Student: The target is Helix-loop-helix protein 17 from Caenorhabditis elegans.

Target sequence: MEKIGIDTAFAEPGVRLSINLRERCRMHDLNEALDDLRAVIPYAHGGSVRKLSKIATLLLAKNHIIMQAKAIEELSILVSQLKRKSENLENLNKSLKPDAN

Starting binder: SNYDFSGMPDDEKEKKLIKTLAEMIKTKAKIRDLFVQFIDKMQNGDFGPAGLEAELAALLKEYIDQLEKAAALQ

Predicted complex (target, then binder):
């Protein structure tokens, strides 16, 4: 009876209200966290009449993190190539301009 | 890192994981911006830009910590 009495149909009014308020607070906290995540993802923030669903938000976040990782990898390769080119030019310049003394 | 969230309720873990994902996106955006600065300076002849390597190392350490936190929350 106690387990069944927790259901909204059988709960005392004060217990039922407390359960509903707690559930609404948990949904509000989750939506607040999702809004923070939407704010940092392209196409998930600002200007939209309709917020993306939880699942759509999480999919876009995952895809954005993957795209960020790929972009960083490409940039890291370019930095390494530029560093190697710089070292080659520095070595050539040293051989062309020996010490005056 | 030694993250342990085993005593945390599932709804609190989910909220914290979502916030950690937002932090990870912000940190990776900063890392990308530093790489762009490296490339811009190197293309203009500055092959040892002061302080940028140390800042990059600090951001990478921060991101690794966020990854460990996210893994512990799943």
């Amino acid at each position: 009876m106690e387990k069944i009495g927790i259901d909204t149909a059988f709960a005392e009014p004060g217990v039922r209200l407390s359960i509903n308020l707690r559930e609404r607070c948990r949904m509000h906290d989750l939506n607040e966290a999702l809004d923070d995540l939407r704010a940092v993802i392209p196409y998930a923030h600002g200007g939209s009449v309709r917020k993306l669903s939880k699942i759509a938000t999480l999919l876009l976040a995952k895809n954005h993190i993957i795209m960020q990782a790929k972009a960083i990898e490409e940039l890291s390769i370019l930095v390494s190539q530029l560093k190697r080119k710089s070292e080659n030019l520095e070595n050539l310049n040293k051989s062309l301009k020996p010490d005056a003394n | 890192s030694n993250y342990d969230f085993s005593g945390m309720p599932d709804d609190e873990k989910e909220k914290k994981l979502i916030k950690t994902l937002a932090e990870m996106i912000k940190t990776k955006a900063k890392i990308r911006d530093l790489f762009v600065q490296f490339i811009d300076k190197m293309q203009n002849g500055d092959f040892g830009p002061a302080g940028l390597e140390a800042e990059l190392a600090a951001l990478l350490k921060e991101y690794i910590d966020q990854l460990e936190k996210a893994a512990a929350l799943q």

All structures and effects on binding here come from computation rather than measurement.

The first trial changes binder Ile18 to Leu and Gln43 to Tyr. What happens?

Tutor: In the binder's first helix, Ile18 rests against target Ala33, Leu34 and Leu37, while Gln43 grazes target Leu82. Predicted binding is weaker, so the starting binder remains our template. Tyr43 meets Leu82, but Leu18 loses Leu37. Isoleucine's shape may suit that hydrophobic patch better, though either change could be responsible.

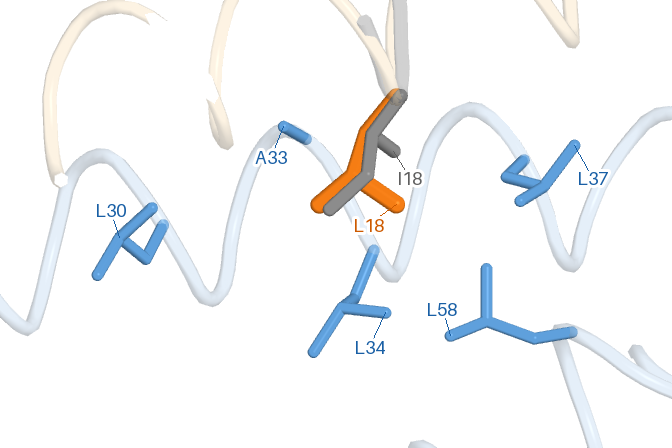
Binder Ile18 to Leu near target Ala33, Leu34 and Leu37, with the old side chain gray, the new one orange and target residues blue. Only one of the repeated predictions is pictured each time, with dashes for its possible hydrogen bonds; a bond that most other predictions lack is treated as absent in the text.

Student: What about Glu53 to Tyr?

Tutor: From the binder's second helix, Glu53 forms a salt bridge with target Lys83. Predicted affinity falls sharply. Tyrosine hardly reaches the lysine, and losing the charge pair is the likely cost.

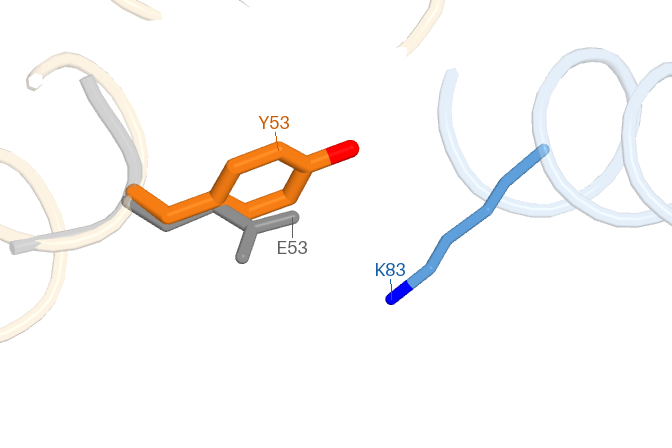
Binder Glu53 to Tyr beside target Lys83.

Student: And Ala29 to His with Glu53 to Trp?

Tutor: Ala29 only brushes target Gln68, while Glu53 pairs with target Lys83. This is predicted to impair binding severely. The binder cannot be placed reliably, though the missing negative charge is again a suspect.

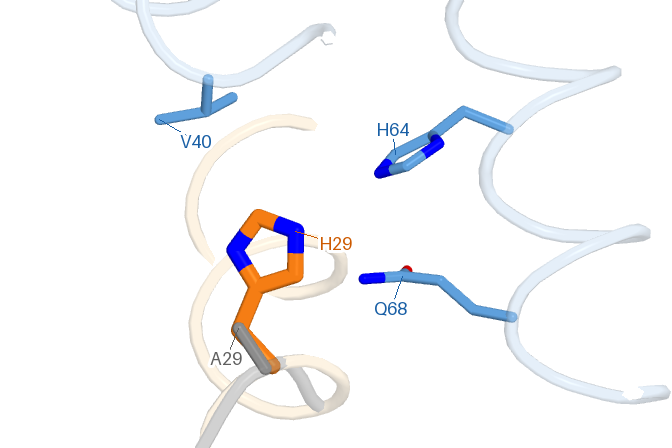
Binder Ala29 to His near target Val40, His64 and Gln68.

Student: How does Ile25 to Leu fare?

Tutor: Ile25 nestles among target Val40, Ala61, His64 and Ile65, and its backbone hydrogen-bonds to target Gln68. Predicted binding is far weaker, with no dependable model of the complex. Leucine is the same size but branches differently, which suggests this pocket is selective about shape.

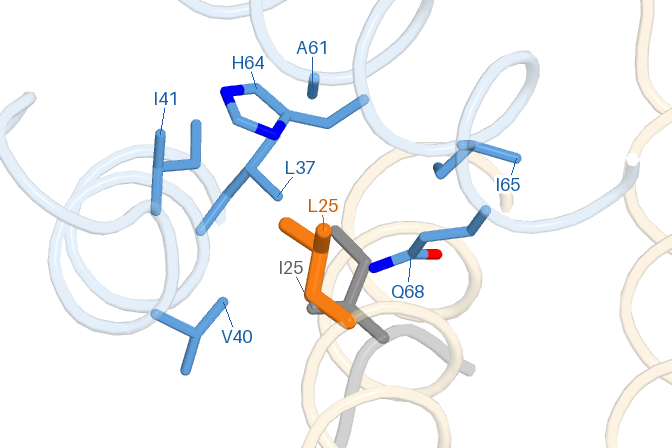
Binder Ile25 to Leu among target Val40, Ala61, His64 and Ile65.

Student: Next come Glu14 to Val, Lys19 to Trp, Lys28 to Tyr and Val36 to Leu.

Tutor: Glu14 and Lys19 form salt bridges with target Lys54 and Asp36, respectively. Lys28 lies against target Gln68, Ala69 and Ile72, and Val36 skims target Leu75. Predicted affinity is about level, and the template stays. Both bridges go, but Val14 meets target Ile6, Ala9 and Phe10, Trp19 covers target Ala33 and Asp36, and Tyr28 trades target Ala69 for Ala71. New packing may offset the lost charge pairs.

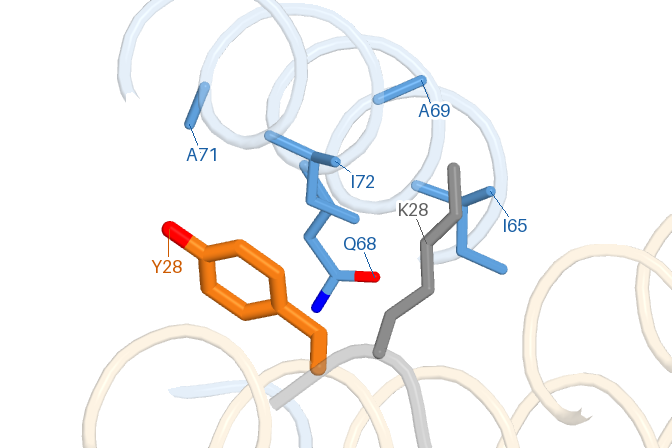
Binder Lys28 to Tyr near target Gln68, Ala71 and Ile72.

Student: What of Ile18 to Met, Ala29 to Tyr, Ile31 to Trp and Ile39 to Ser?

Tutor: Ala29 makes little contact, but Ile18 sits on the target's Leu34 patch, Ile31 on its Ile72, and Ile39 on its Leu75, Leu78, Val79 and Leu82. Predicted affinity drops steeply. No trustworthy arrangement emerges; replacing three packed isoleucines, one with a small polar residue, plausibly disrupts the hydrophobic face.

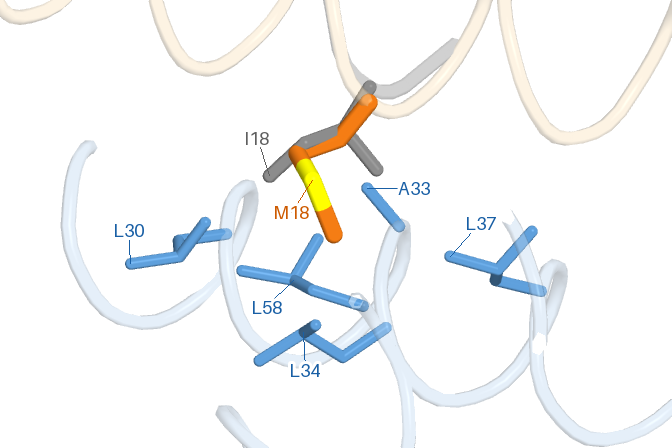
Binder Ile18 to Met near target Ala33, Leu34 and Leu37.

Student: And Lys28 to Arg alone?

Tutor: Lys28 runs along target Gln68, Ala69 and Ile72. The change is predicted to impair binding greatly. Arginine keeps those neighbors and hydrogen-bonds to the backbone of target Ile65, while distant binder Asp11 loses its salt bridge to target Arg26. The local contacts don't explain the loss.

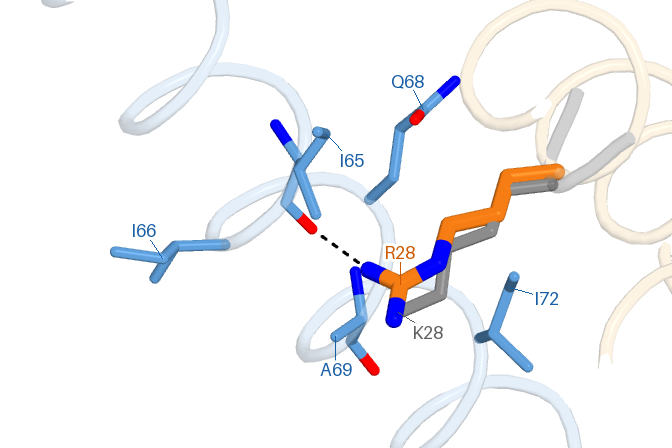
Binder Lys28 to Arg beside target Ile65, Gln68, Ala69 and Ile72.

Student: What do Asp11 to Gln and Ile25 to Trp do?

Tutor: Asp11 pairs with target Arg26, and Ile25 fills the pocket by target Val40. Binding is predicted to be much weaker, and the binder's placement is uncertain. Glutamine lacks the charge and tryptophan may be too bulky; either could matter.

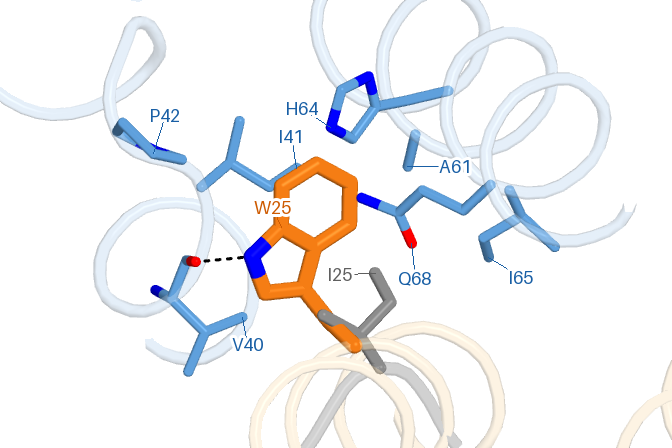
Binder Ile25 to Trp among target Val40, Ala61, His64 and Ile65.

Student: How about Ile25 to Phe with Ala29 to Gln?

Tutor: Ile25 occupies that pocket, with Ala29 a turn away, just reaching target Gln68. There is a large fall in predicted affinity. The new contacts can't be read reliably, but a rigid ring may fit poorly.

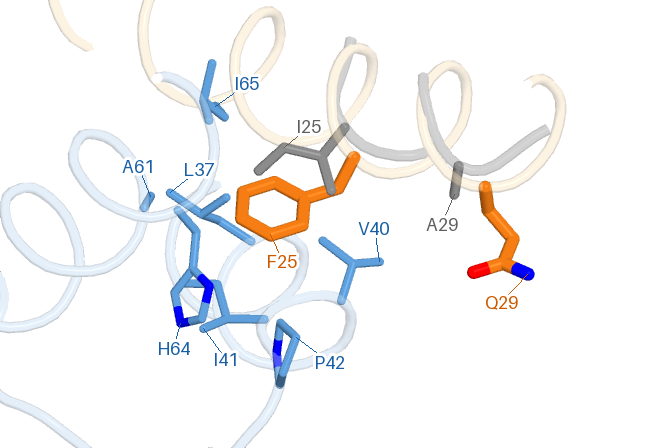
Binder Ile25 to Phe and Ala29 to Gln near target Val40, His64 and Ile65.

Student: And Lys15 to Ile with Ile39 to Val?

Tutor: Lys15 touches target Asp29, and Ile39 spans target Leu75, Leu78, Val79 and Leu82. Predicted binding is stronger, and this becomes the template. Ile15 keeps Asp29 and adds target Leu30, while the smaller Val39 retains only Leu78 and Leu82. The added hydrophobic contact may be what helps, but neither change is tested alone.

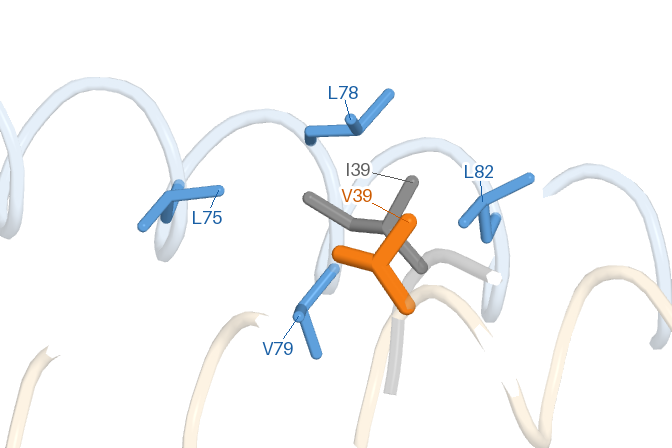
Binder Ile39 to Val near target Leu75, Leu78, Val79 and Leu82.

Student: What follows from Met24 to Val, Ile25 to Trp, Lys26 to Met and Phe47 to Asn?

Tutor: Met24 grazes target Ile65, Ile25 and Lys26 both contact target Val40, and Phe47, in a loop, touches target Ser86. Predicted affinity falls far below the new template's. The bound arrangement is unclear, though tryptophan in the pocket is a plausible cause.

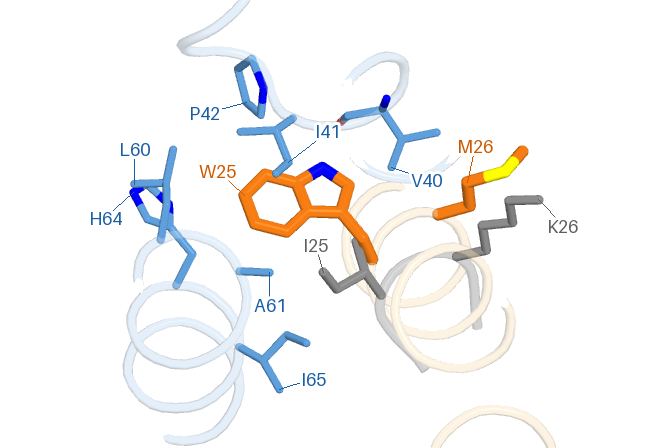
Binder Ile25 to Trp and Lys26 to Met near target Val40, His64 and Ile65.

Student: What about Phe35 to Tyr?

Tutor: Phe35 lies across target Ile72, Leu75, Ser76 and Val79. Predicted binding is essentially unchanged, so the template stands. Tyrosine covers the same residues, suggesting that the ring does the work and the hydroxyl is tolerated.

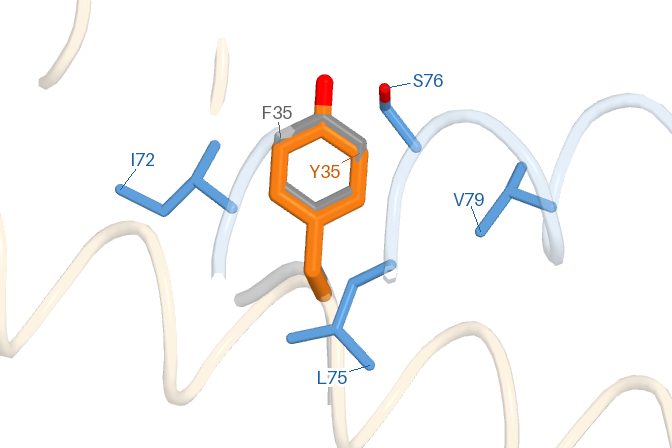
Binder Phe35 to Tyr against target Ile72, Leu75, Ser76 and Val79.

Student: And Arg32 to Ile?

Tutor: Arg32 only skims target Ala71, Ile72 and Leu75. Predicted affinity rises slightly, and the change joins the template. Ile32 settles against target Gln68 and Ile72; a compact hydrophobic side chain probably suits this largely nonpolar stretch better than a long, charged one.

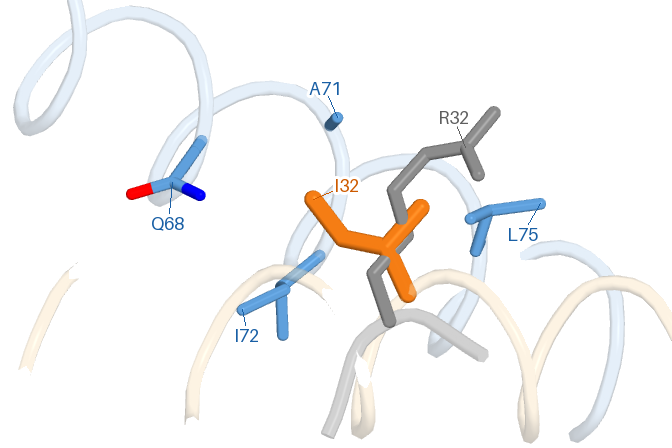
Binder Arg32 to Ile near target Gln68, Ala71, Ile72 and Leu75.

Student: How do Ile15 to Arg and Glu53 to Trp fare?

Tutor: Ile15 contacts target Asp29 and Leu30, while Glu53 only brushes target Lys83 in this template. The pair is predicted to impair binding. Arg15 keeps both neighbors, Trp53 scarcely reaches target Val79, and binder Met42 loses Lys83. Either change makes the binder more positive, which may be unwelcome near target Arg26 or Lys83.

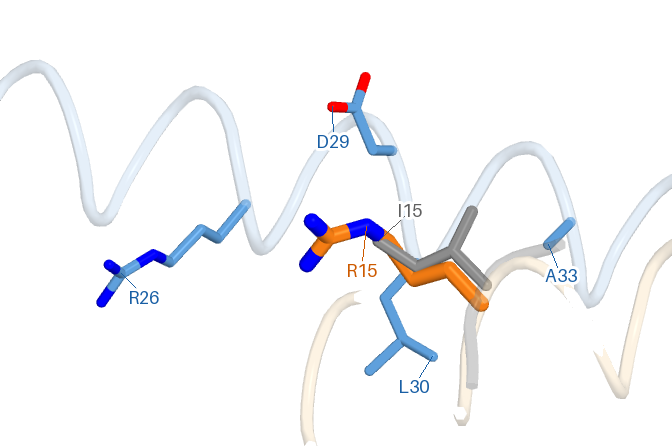
Binder Ile15 to Arg near target Arg26, Asp29 and Leu30.

Student: Next are Asp11 to Glu, Lys28 to Arg, Met42 to Leu and Phe47 to Thr.

Tutor: On the target, Asp11 pairs with Arg26, Lys28 touches Gln68 and Ile72, Met42 meets Val79, Leu82 and Lys83, and Phe47 reaches Ser86. Predicted affinity holds steady, and nothing is carried forward. Glu11 keeps the salt bridge and Arg28 bonds to the backbone of target Ile65, but Leu42 loses Lys83 and Thr47 has no lasting contact. Arginine's earlier penalty apparently depends on the surrounding sequence.

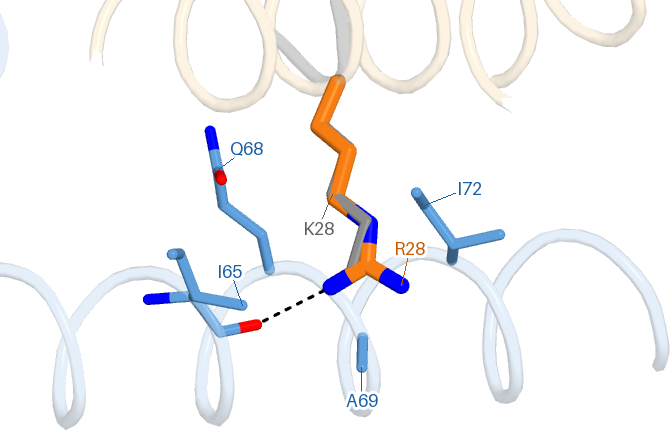
Binder Lys28 to Arg near target Ile65, Gln68, Ala69 and Ile72.

Student: And Met42 to Leu by itself?

Tutor: Met42 leans on target Val79, Leu82 and Lys83. Predicted binding hardly moves, leaving the template as it is. Leucine reaches the same residues, so either hydrophobic side chain seems adequate.

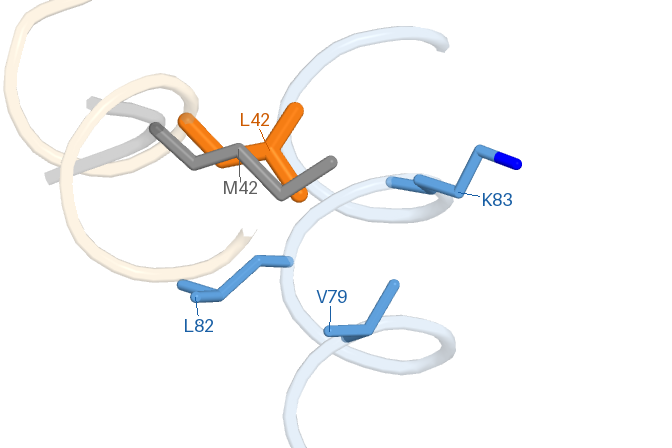
Binder Met42 to Leu beside target Val79, Leu82 and Lys83.

Student: What does Ile32 to Thr do?

Tutor: Ile32 sits against target Gln68 and Ile72. Predicted affinity falls. Threonine merely grazes them and target Leu75; it branches like isoleucine but is probably too small and polar for this surface.

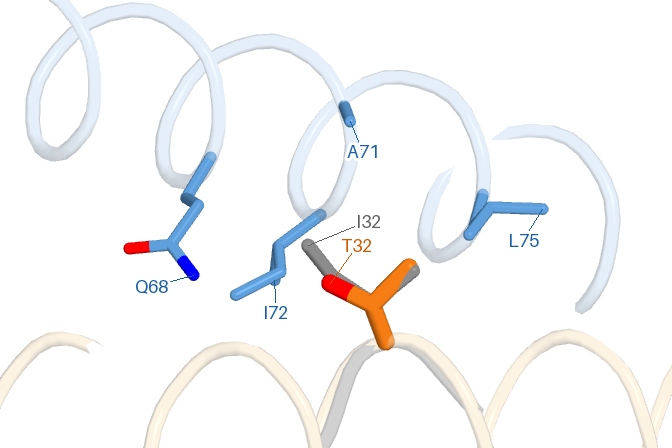
Binder Ile32 to Thr near target Gln68, Ile72 and Leu75.

Student: How about Ile25 to Phe with Phe47 to Leu?

Tutor: Ile25 holds the pocket by target Val40, and Phe47 touches target Ser86. Predicted binding is much weaker. Phe25 adds packing against target Ile41 and Gln68 but loses the backbone hydrogen bond, and Leu47 finds no stable partner. Losing the loop contact is tolerated in the trial with Thr47, so the ring at position 25 is the likelier cause.

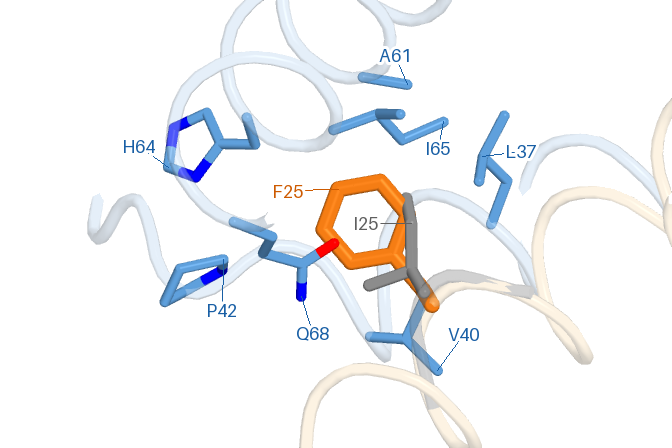
Binder Ile25 to Phe among target Val40, His64, Ile65 and Gln68.

Student: And Asp11 to Glu, Phe35 to Tyr, Val36 to Leu and Met42 to Leu together?

Tutor: Asp11 pairs with target Arg26, Phe35 and Val36 share target Leu75, and Met42 contacts target Val79, Leu82 and Lys83. The combination is predicted to improve binding slightly and becomes the template. All four keep their neighbors, though Glu11 touches Arg26 without a salt bridge. The contacts don't explain the gain, and no single change can be credited.

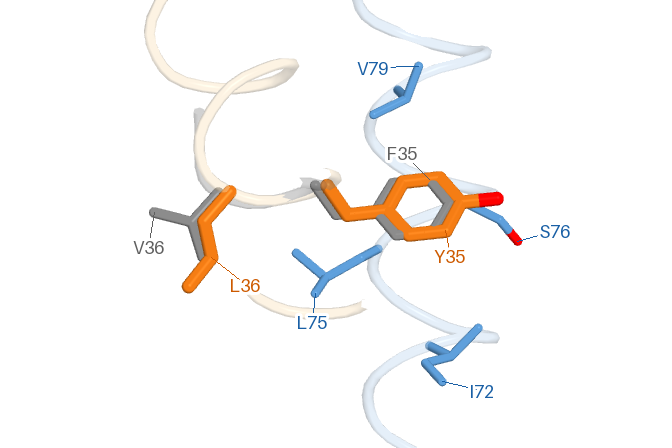
Binder Phe35 to Tyr and Val36 to Leu near target Ile72, Leu75, Ser76 and Val79.

Student: Which design is best overall?

Tutor: This latest template, whose predicted binding is far stronger than the starting binder's. It carries Glu11, Ile15, Ile32, Tyr35, Leu36, Val39 and Leu42, and its interface is modelled with confidence.

Final binder: SNYDFSGMPDEEKEIKLIKTLAEMIKTKAKIIDLYLQFVDKLQNGDFGPAGLEAELAALLKEYIDQLEKAAALQ

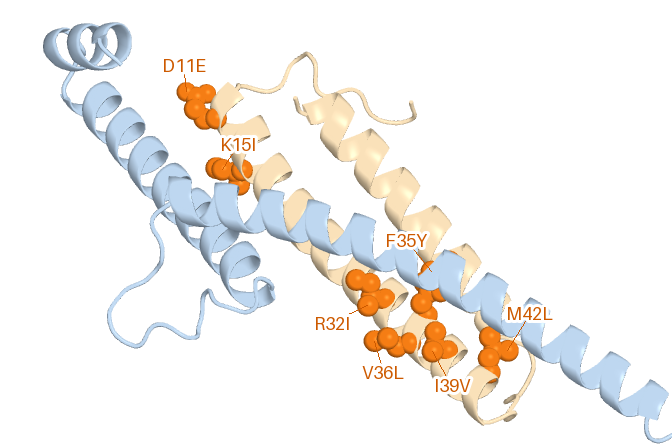
The final complex, with the target pale blue, the binder pale orange and side chains that differ from the start as orange spheres.

Student: So what does this target want from a binder?

Tutor: The predictions favor a long helix with a hydrophobic face spanning both target helices. At its center is binder Ile25, in the pocket of target Val40, Ala61, His64 and Ile65. On one side, isoleucines at binder positions 15 and 18 cover the target from Leu30 to Leu37. On the other, the target's Ile72 to Leu82 stretch takes isoleucine at binder position 32, an aromatic ring at 35, and medium-sized nonpolar side chains at 36, 39 and 42. Acidic residues at binder positions 11, 14 and 53 face target Arg26, Lys54 and Lys83.

The predictions disfavor leucine or aromatic rings at binder position 25, aromatic replacements for Glu53, and threonine at 32. Arginine at 28 is risky, since it is costly alone and tolerated only in a different sequence context.